Designing a nanobody against a Rho-binding antiterminator

A histidine on a strand of the target sits amid the binding site, offering a ring to pack against and nitrogens for hydrogen bonds. The target is a Rho-binding antiterminator from Bacteroidota. Every structure and outcome here is computed, not measured.

Target sequence: MDKPYVPISCSFYDYLEQAATLGTEAEVEFKEGDNAAKVVSRIKTLTIKDKVEYMVLENGQHIRLDFLISFDGKPLPKAC

Starting nanobody: EVQLVESGGGLVQAGGSLRLSCVASGITISNDIMAWYRQPPGNERDWVATIDDTGPYYADSVKGRFTVSRDNAKNTLYLQMNSLEPEDTATYYCWDLENHIWGQGTLVTVSS

This is the structural model for those sequences.
Amino acid sequence: MDKPYVPISCSFYDYLEQAATLGTEAEVEFKEGDNAAKVVSRIKTLTIKDKVEYMVLENGQHIRLDFLISFDGKPLPKAC
Amino acid sequence: EVQLVESGGGLVQAGGSLRLSCVASGITISNDIMAWYRQPPGNERDWVATIDDTGPYYADSVKGRFTVSRDNAKNTLYLQMNSLEPEDTATYYCWDLENHIWGQGTLVTVSS
């Protein structure tokens, strides 16, 4: 069982929203079980369910924002 | 104890079908965002399908062939796999994204 959701920084969230609005295609690196994964995609939307924030990629893949490692080569800062 | 247990894997010929099950215990998954991933031999895990309250989503490689669903009364997530191809060979995992819990996987082998 994994840890409760910890929100990402507000400034990084705003950055992701801007990237989604602009249609930025970027490399998304994120935790996937015990391993890191990478995909190249645009962000379809950001969504919140039960106080957990998700990035939805163009193909519908959902990634919890607290599992992000980097976006577009920019590492995720700790907490907001 | 919280667990996700996958089952339904096996050996199948190309063009065949299998239905995988993921039974949850210790938690209720009826409203969770759930996903299927697969790990082909010697490769990293790949996203297959996600289901949330707005509907299912599929990777392009499986769209039209696989269907994700769930049965809330049985606390079970399903993956119906049709028109299987050898490249679908992998260990398939279910994942509760909200609780960040993975199953232990079920092996699917598709022979040509």
């Amino acid at each position: 069982m994994d840890k409760p959701y910890v929100p990402i920084s507000c400034s990084f969230y705003d950055y992701l929203e801007q990237a989604a609005t602009l249609g930025t295609e970027a490399e998304v690196e994120f935790k996937e079980g015990d391993n890191a994964a990478k995909v190249v995609s645009r962000i379809k939307t950001l969504t919140i369910k039960d106080k957990v924030e998700y990035m939805v990629l163009e193909n519908g893949q959902h990634i919890r924002l607290d599992f992000l490692i980097s976006f577009d080569g920019k590492p995720l800062p700790k907490a907001c | 104890e919280v667990q996700l247990v996958e089952s339904g894997g096996g050996l199948v010929q190309a063009g065949g079908s299998l239905r995988l099950s993921c039974v949850a215990s210790g938690i209720t998954i009826s409203n969770d965002i759930m996903a299927w991933y697969r790990q082909p031999p010697g490769n990293e895990r790949d996203w297959v399908a996600t289901i949330d309250d707005t509907g299912p989503y599929y990777a392009d490689s499986v769209k039209g062939r696989f269907t994700v669903s769930r049965d809330n009364a049985k606390n079970t997530l399903y993956l119906q796999m049709n028109s299987l191809e050898p490249e679908d060979t992998a260990t398939y995992y279910c994942w509760d994204l909200e609780n960040h819990i993975w199953g232990q996987g079920t092996l699917v082998t598709v022979s040509s």

Numbering runs sequentially along each chain, not by an antibody scheme. That histidine is the target's His62, flanked by Tyr54, Lys49 and Arg64. The binder meets them with its loops CDR1, CDR2 and CDR3, while its framework covers target Glu32, Gly33 and Asn59 to Gln61. Each variant edits the binder and is compared with the template, the best design so far.

1. Is a colleague right that threonine 50 to serine with leucine 97 to isoleucine should bind more poorly than the template? Result: Yes, weaker binding is predicted, with no reliable pose. In the template, CDR2's Thr50 packs on target His62, and CDR3's Leu97 on Tyr54 and His62. Losing a methyl or moving a branch could loosen that fit.

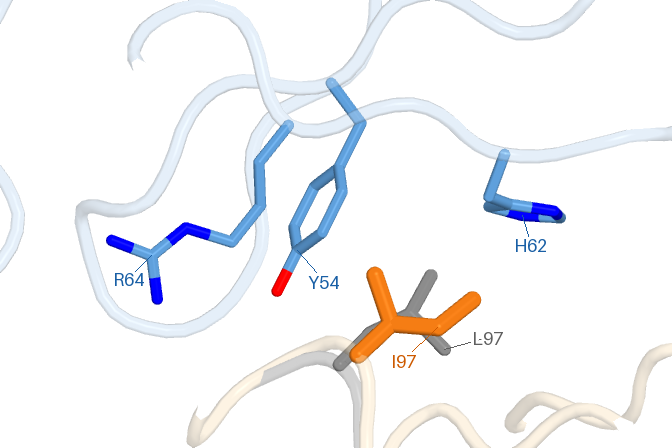
Leucine 97 to isoleucine near target Tyr54, His62 and Arg64, with the old side chain gray, the new orange and target residues blue. Each close-up shows one of several predicted models, with close polar atoms joined by dashes; the discussion ignores those that don't recur across predictions.

2. What is the expected effect of aspartate 52 to lysine? Result: Diminished binding, and the complex becomes uncertain. This CDR2 aspartate hydrogen-bonds to target His62. Lysine probably cannot replace that bond, and it brings positive charge toward target Lys49.

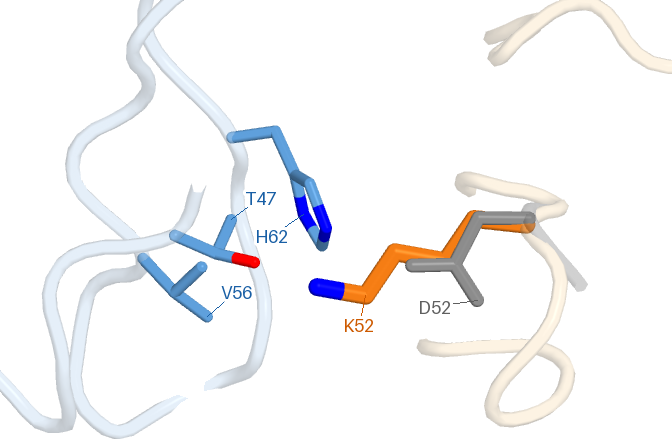
Aspartate 52 to lysine, laid onto the template's pose, with target Thr47, Val56 and His62.

3. How do asparagine 31 to arginine, tyrosine 57 to leucine and asparagine 99 to tyrosine affect binding strength? Result: Predicted strength decreases, and no dependable pose emerges. Binder Asn31 bonds to target Lys49 through the backbone, Tyr57 lies against target Gly60 and His62, and Asn99 grazes the target's N-terminus. Losing the flat ring at 57 is one plausible cause among these edits.

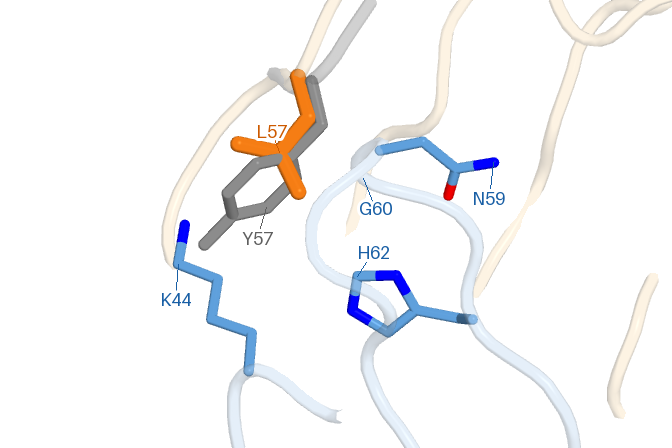
Tyrosine 57 to leucine, with target Lys44, Asn59, Gly60 and His62.

4. Which way does affinity move with asparagine 31 to glutamine, aspartate 32 to glutamate and leucine 97 to valine? Result: Predicted affinity stays about level, so the template stands. The conservative CDR1 edits preserve their contacts with target Lys49. Binder Val97 still packs on target Tyr54 and His62 but loses the backbone bond to Arg64, perhaps offset by binder His100 gaining contacts with target Glu32 and Gly33.

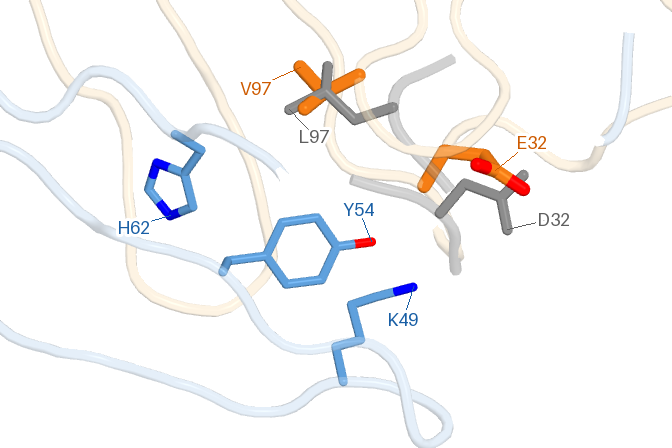
Leucine 97 to valine and aspartate 32 to glutamate, with target Lys49, Tyr54 and His62.

5. Should threonine in place of leucine 97 bind more poorly, as a colleague thinks? Result: No, modelled binding is comparable, and the template stays. Threonine, shaped like valine, keeps the packing on target Tyr54 and His62. The backbone bond to Arg64 goes, while binder Trp95 gains packing on target Glu32 and Gly33.

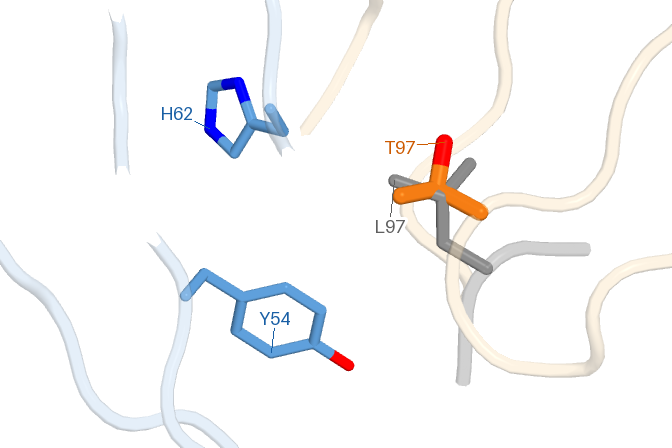
Leucine 97 to threonine, with target Tyr54 and His62.

6. In short, what should glutamate 98 to threonine do? Result: It is expected to diminish binding, leaving the pose unresolved. CDR3's Glu98 forms a salt bridge with target Lys49, although it also lies near the like-charged Asp50. This template may depend on that bridge, which threonine cannot make.

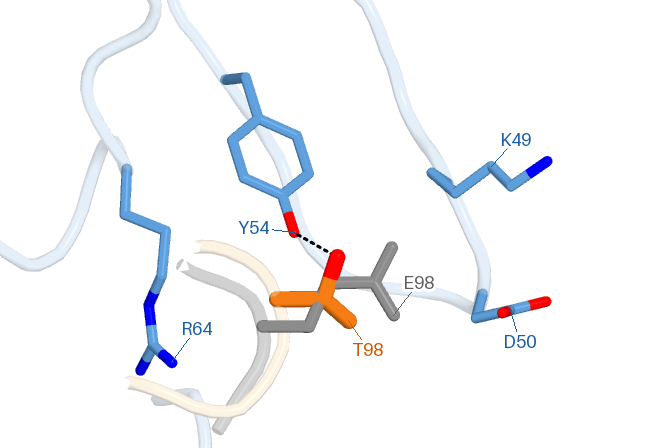
Glutamate 98 to threonine, with target Lys49, Asp50, Tyr54 and Arg64.

7. What is the impact of tyrosine 58 to arginine, leucine 97 to aspartate and histidine 100 to tyrosine? Result: Predicted binding weakens, without a trustworthy pose. Binder Tyr58 only brushes target Asn59, but Leu97 and His100 pack on target rings, the latter on Phe67. A carboxylate against Tyr54 and His62 may be costly, though no edit is isolated.

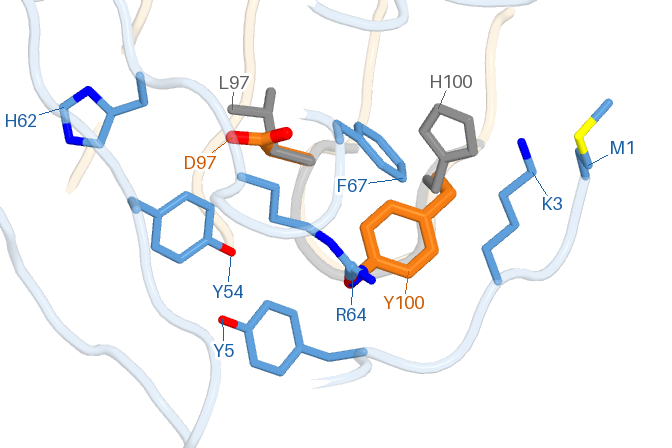
Histidine 100 to tyrosine and leucine 97 to aspartate, with target Tyr54, His62, Arg64 and Phe67.

8. Where does affinity go with aspartate 32 to threonine, isoleucine 33 to valine and leucine 97 to valine? Result: Downward in the prediction, with no settled pose. Binder Val97 was tolerated in variant 4, which points toward CDR1. There Asp32 hardly reaches the target, whereas Ile33 packs on target Lys49, Tyr54 and His62, so shortening it may matter.

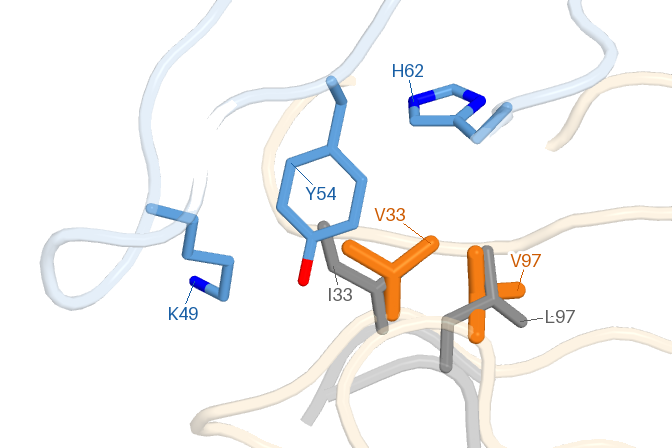
Isoleucine 33 to valine and leucine 97 to valine, with target Lys49, Tyr54 and His62.

9. Would you agree that isoleucine 33 to proline with asparagine 99 to glutamine binds more poorly? Result: Yes, by prediction, and the binder has no clear placement. Binder Asn99 is peripheral, so the disruption of Ile33's packing seems the likelier cause.

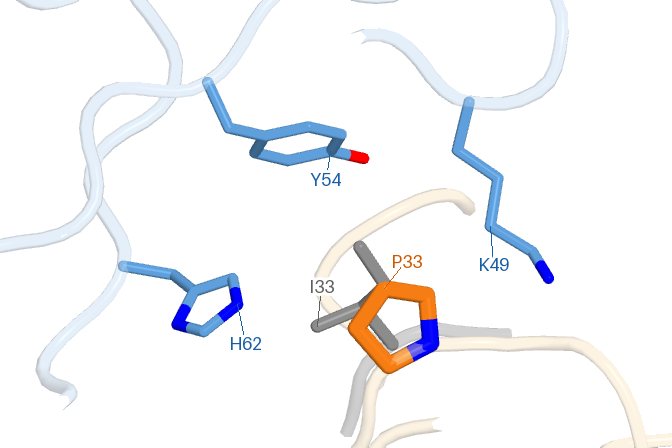
Isoleucine 33 to proline, with target Lys49, Tyr54 and His62.

10. What is expected of isoleucine 33 to proline alone? Result: Diminished binding, again without a reliable pose, so this edit suffices. Proline restricts the backbone and probably cannot reach across target Lys49, Tyr54 and His62 as isoleucine does.

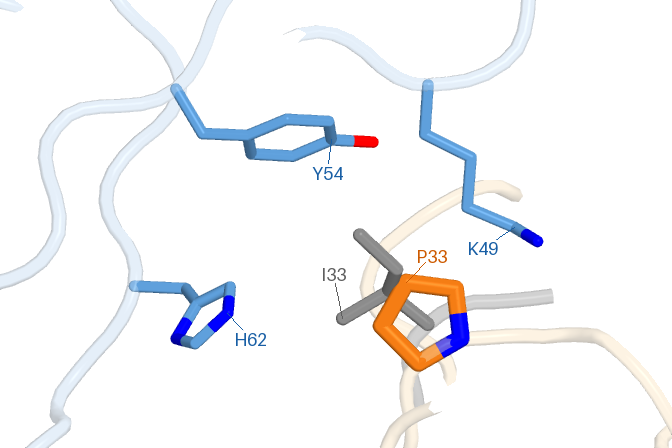
Isoleucine 33 to proline as a single edit, with target Lys49, Tyr54 and His62.

11. How does binding respond to isoleucine 33 to leucine, aspartate 53 to serine and glutamate 98 to lysine? Result: Computed strength decreases, and the pose is uncertain. The binder loses two acids near target Lys49, including its salt-bridge partner, and gains a lysine that could repel it. Reshaping position 33 may also contribute.

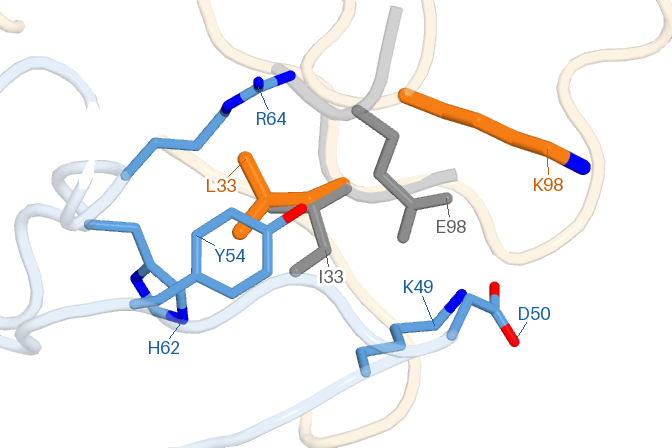
Isoleucine 33 to leucine and glutamate 98 to lysine, laid onto the template's pose, with target Lys49, Asp50, Tyr54, His62 and Arg64.

12. Which direction does affinity take with glycine 55 to glutamate, proline 56 to glycine and glutamate 98 to proline? Result: Upward in the prediction, and this becomes the template. Binder Pro98 keeps the backbone bond to target Arg64, giving up both the Lys49 bridge and the repulsion from Asp50. Binder Asp52 releases target His62 and joins Asp53 in bridging to Lys49, though binder Arg70 now brings a like charge nearby. Positions 55 and 56 make no lasting contact but may reshape CDR2; the credit cannot be divided.

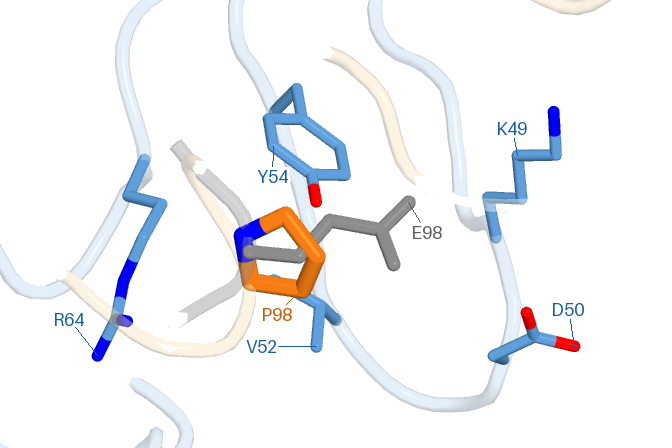
Glutamate 98 to proline, with target Lys49, Asp50, Val52, Tyr54 and Arg64.

13. On this template, is a colleague right that isoleucine 33 to proline should bind more poorly? Result: Yes, predicted binding falls. Proline packs on target Lys49 and Tyr54 but not His62. Binder Asp52 regains contact with that histidine, apparently without making up the loss.

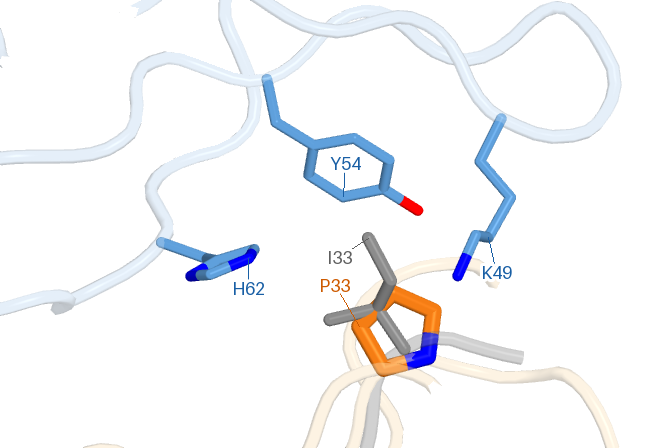
Isoleucine 33 to proline on the current template, with target Lys49, Tyr54 and His62.

14. What should leucine 97 to threonine with asparagine 99 to glutamine do? Result: They are expected to enhance binding, and both carry forward. Binder Thr97 keeps target Tyr54 but loses His62 and Arg64, while Gln99 trades packing on target Met1 for glancing contacts. Binder Trp95 shifts from target Phe67 to Glu32 and Gly33, and binder His100 bonds to the Gly33 backbone. This reseating of CDR3 may explain the gain, though threonine alone was neutral earlier.

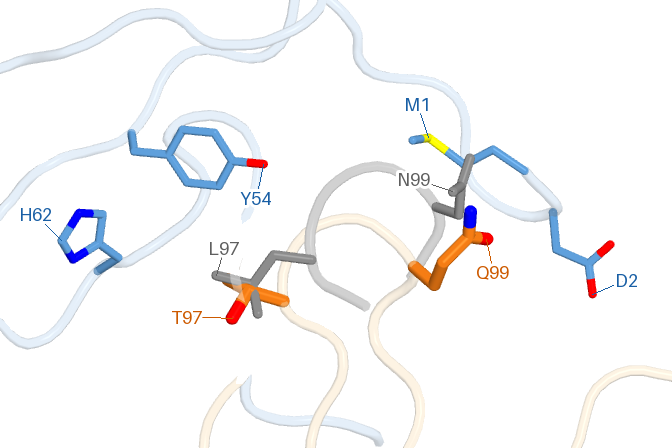
Leucine 97 to threonine and asparagine 99 to glutamine, with target Met1, Asp2, Tyr54 and His62.

15. What impact does proline 98 to threonine have? Result: Predicted strength increases, giving a new template. Threonine keeps the backbone bond to target Arg64 and adds a hydrogen bond to Tyr54. Binder Thr97 now packs on target His62, while binder Asn31 loses its bond to Lys49. Unlike in variant 6, CDR2 already supplies salt bridges to Lys49, which may explain why threonine now suits.

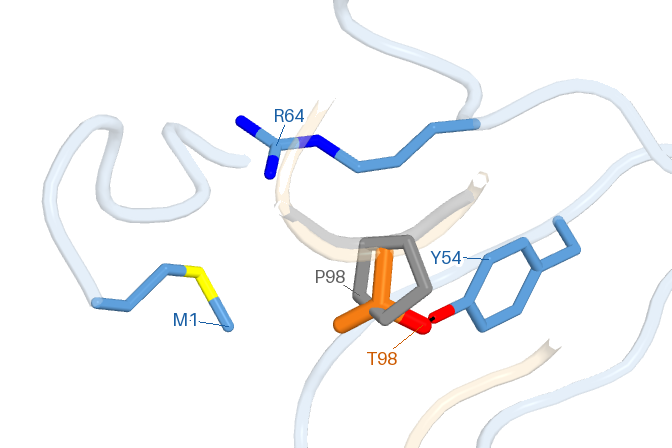
Proline 98 to threonine, with target Met1, Tyr54 and Arg64.

16. Which way does affinity move with aspartate 32 to serine, isoleucine 33 to valine and histidine 100 to arginine? Result: Sharply downward in the prediction. The edited CDR1 residues keep their contacts. Binder Arg100 retains target Phe67 and the Gly33 bond, but loses histidine's bonds to Lys3 and Lys31 and its packing on Glu32 and Gly33. Binder Trp95's packing there and Asp52's salt bridge also vanish. Arginine probably fits poorly where the compact ring sat, although it is not tested alone.

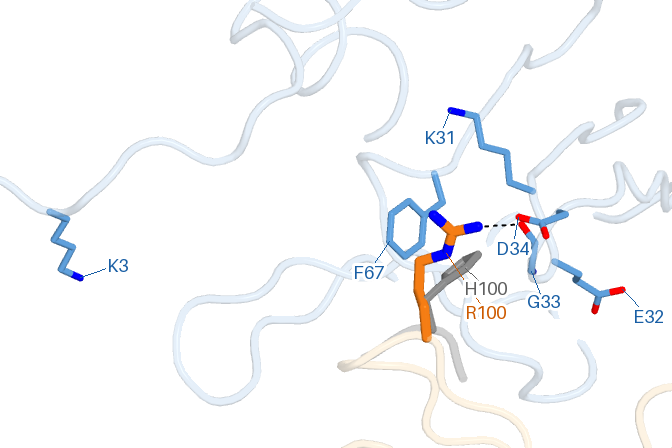
Histidine 100 to arginine, with target Lys3, Lys31, Glu32, Gly33 and Phe67.

17. Should threonine 97 to phenylalanine with threonine 98 to aspartate bind more poorly, as a colleague suggests? Result: Yes, far more poorly by prediction, with no credible pose. Phenylalanine may crowd target Tyr54 and His62, while aspartate replaces the hydroxyl that bonds to Tyr54 and returns negative charge near target Asp50.

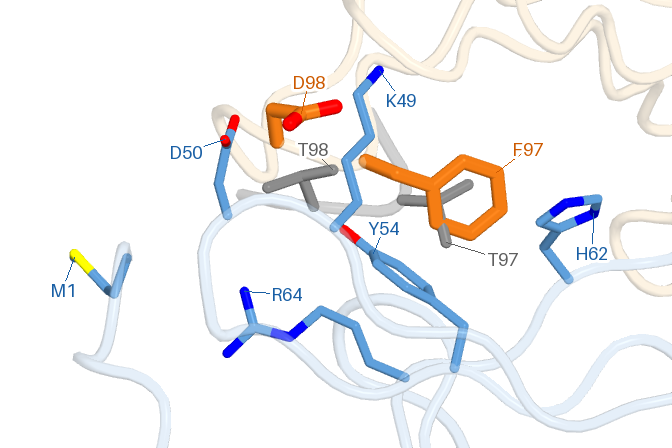
Threonine 97 to phenylalanine and threonine 98 to aspartate, with target Lys49, Asp50, Tyr54, His62 and Arg64.

18. What is the expected effect of threonine 97 to serine with glutamine 99 to asparagine? Result: Greatly diminished binding. Binder Ser97 no longer packs on target Tyr54 and His62, and Trp95 loses target Gly33. Position 99 only skims the target either way, so threonine's missing methyl is the likelier cause.

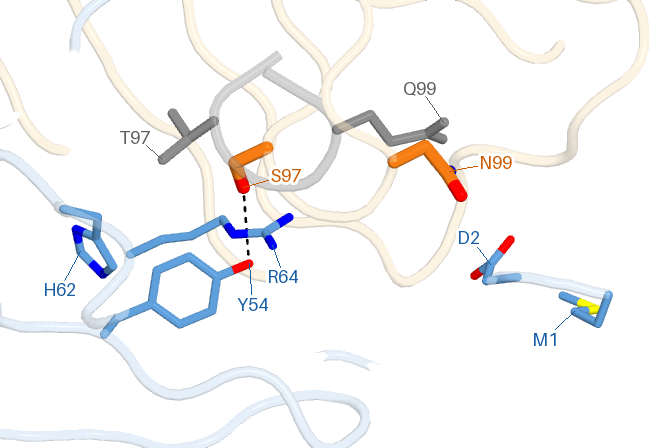
Threonine 97 to serine and glutamine 99 to asparagine, with target Met1, Asp2, Tyr54, His62 and Arg64.

19. How do asparagine 31 to aspartate, aspartate 32 to histidine and threonine 50 to valine affect binding? Result: Predicted strength decreases. Binder Val50 still packs on target His62 and His32 remains marginal, but Asp31 faces the like charge of target Asp50. Binder Asp52 swaps its Lys49 bridge for His62, and binder Tyr37 loses its bond to target Gln61. Any of these may contribute.

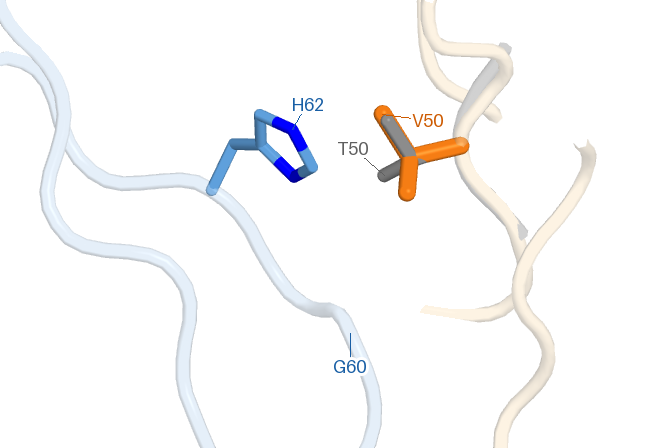
Threonine 50 to valine, with target Gly60 and His62.

Variant 15 is the best design, with a confidently modelled interface and far better predicted binding than the start. It carries Glu55, Gly56, Thr97, Thr98 and Gln99.

Final nanobody: EVQLVESGGGLVQAGGSLRLSCVASGITISNDIMAWYRQPPGNERDWVATIDDTEGYYADSVKGRFTVSRDNAKNTLYLQMNSLEPEDTATYYCWDTTQHIWGQGTLVTVSS

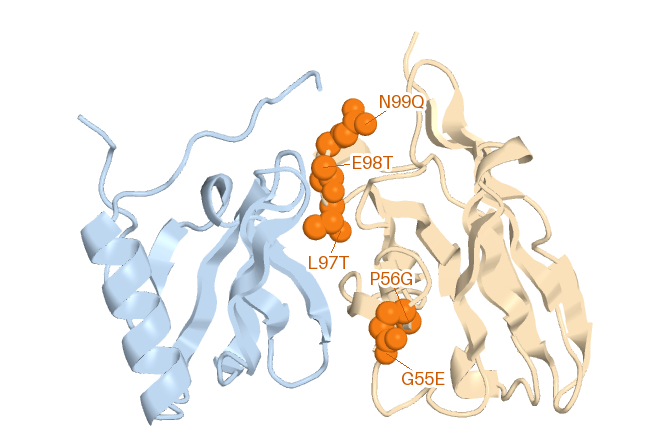
The final complex, target pale blue and binder pale orange, with side chains that differ from the start as orange spheres.

The predictions favor close packing around the target's Tyr54 and His62, supplied by binder Ile33, Thr50, Tyr57 and a modest branched residue at 97. They favor binder Asp52 and Asp53 pairing with target Lys49 and, once those bridges exist, threonine at 98 bonding to target Tyr54 and Arg64. Binder Tyr37, Trp47, Trp95 and His100 complete the interface with rings and hydrogen bonds around target Glu32, Gly33, Asn59 to Gln61 and Phe67.

They disfavor proline at binder position 33 and lysine at 52. Combined edits also suggest avoiding serine, aspartate or phenylalanine at 97, arginine at 100, and new acids near the target's Asp50.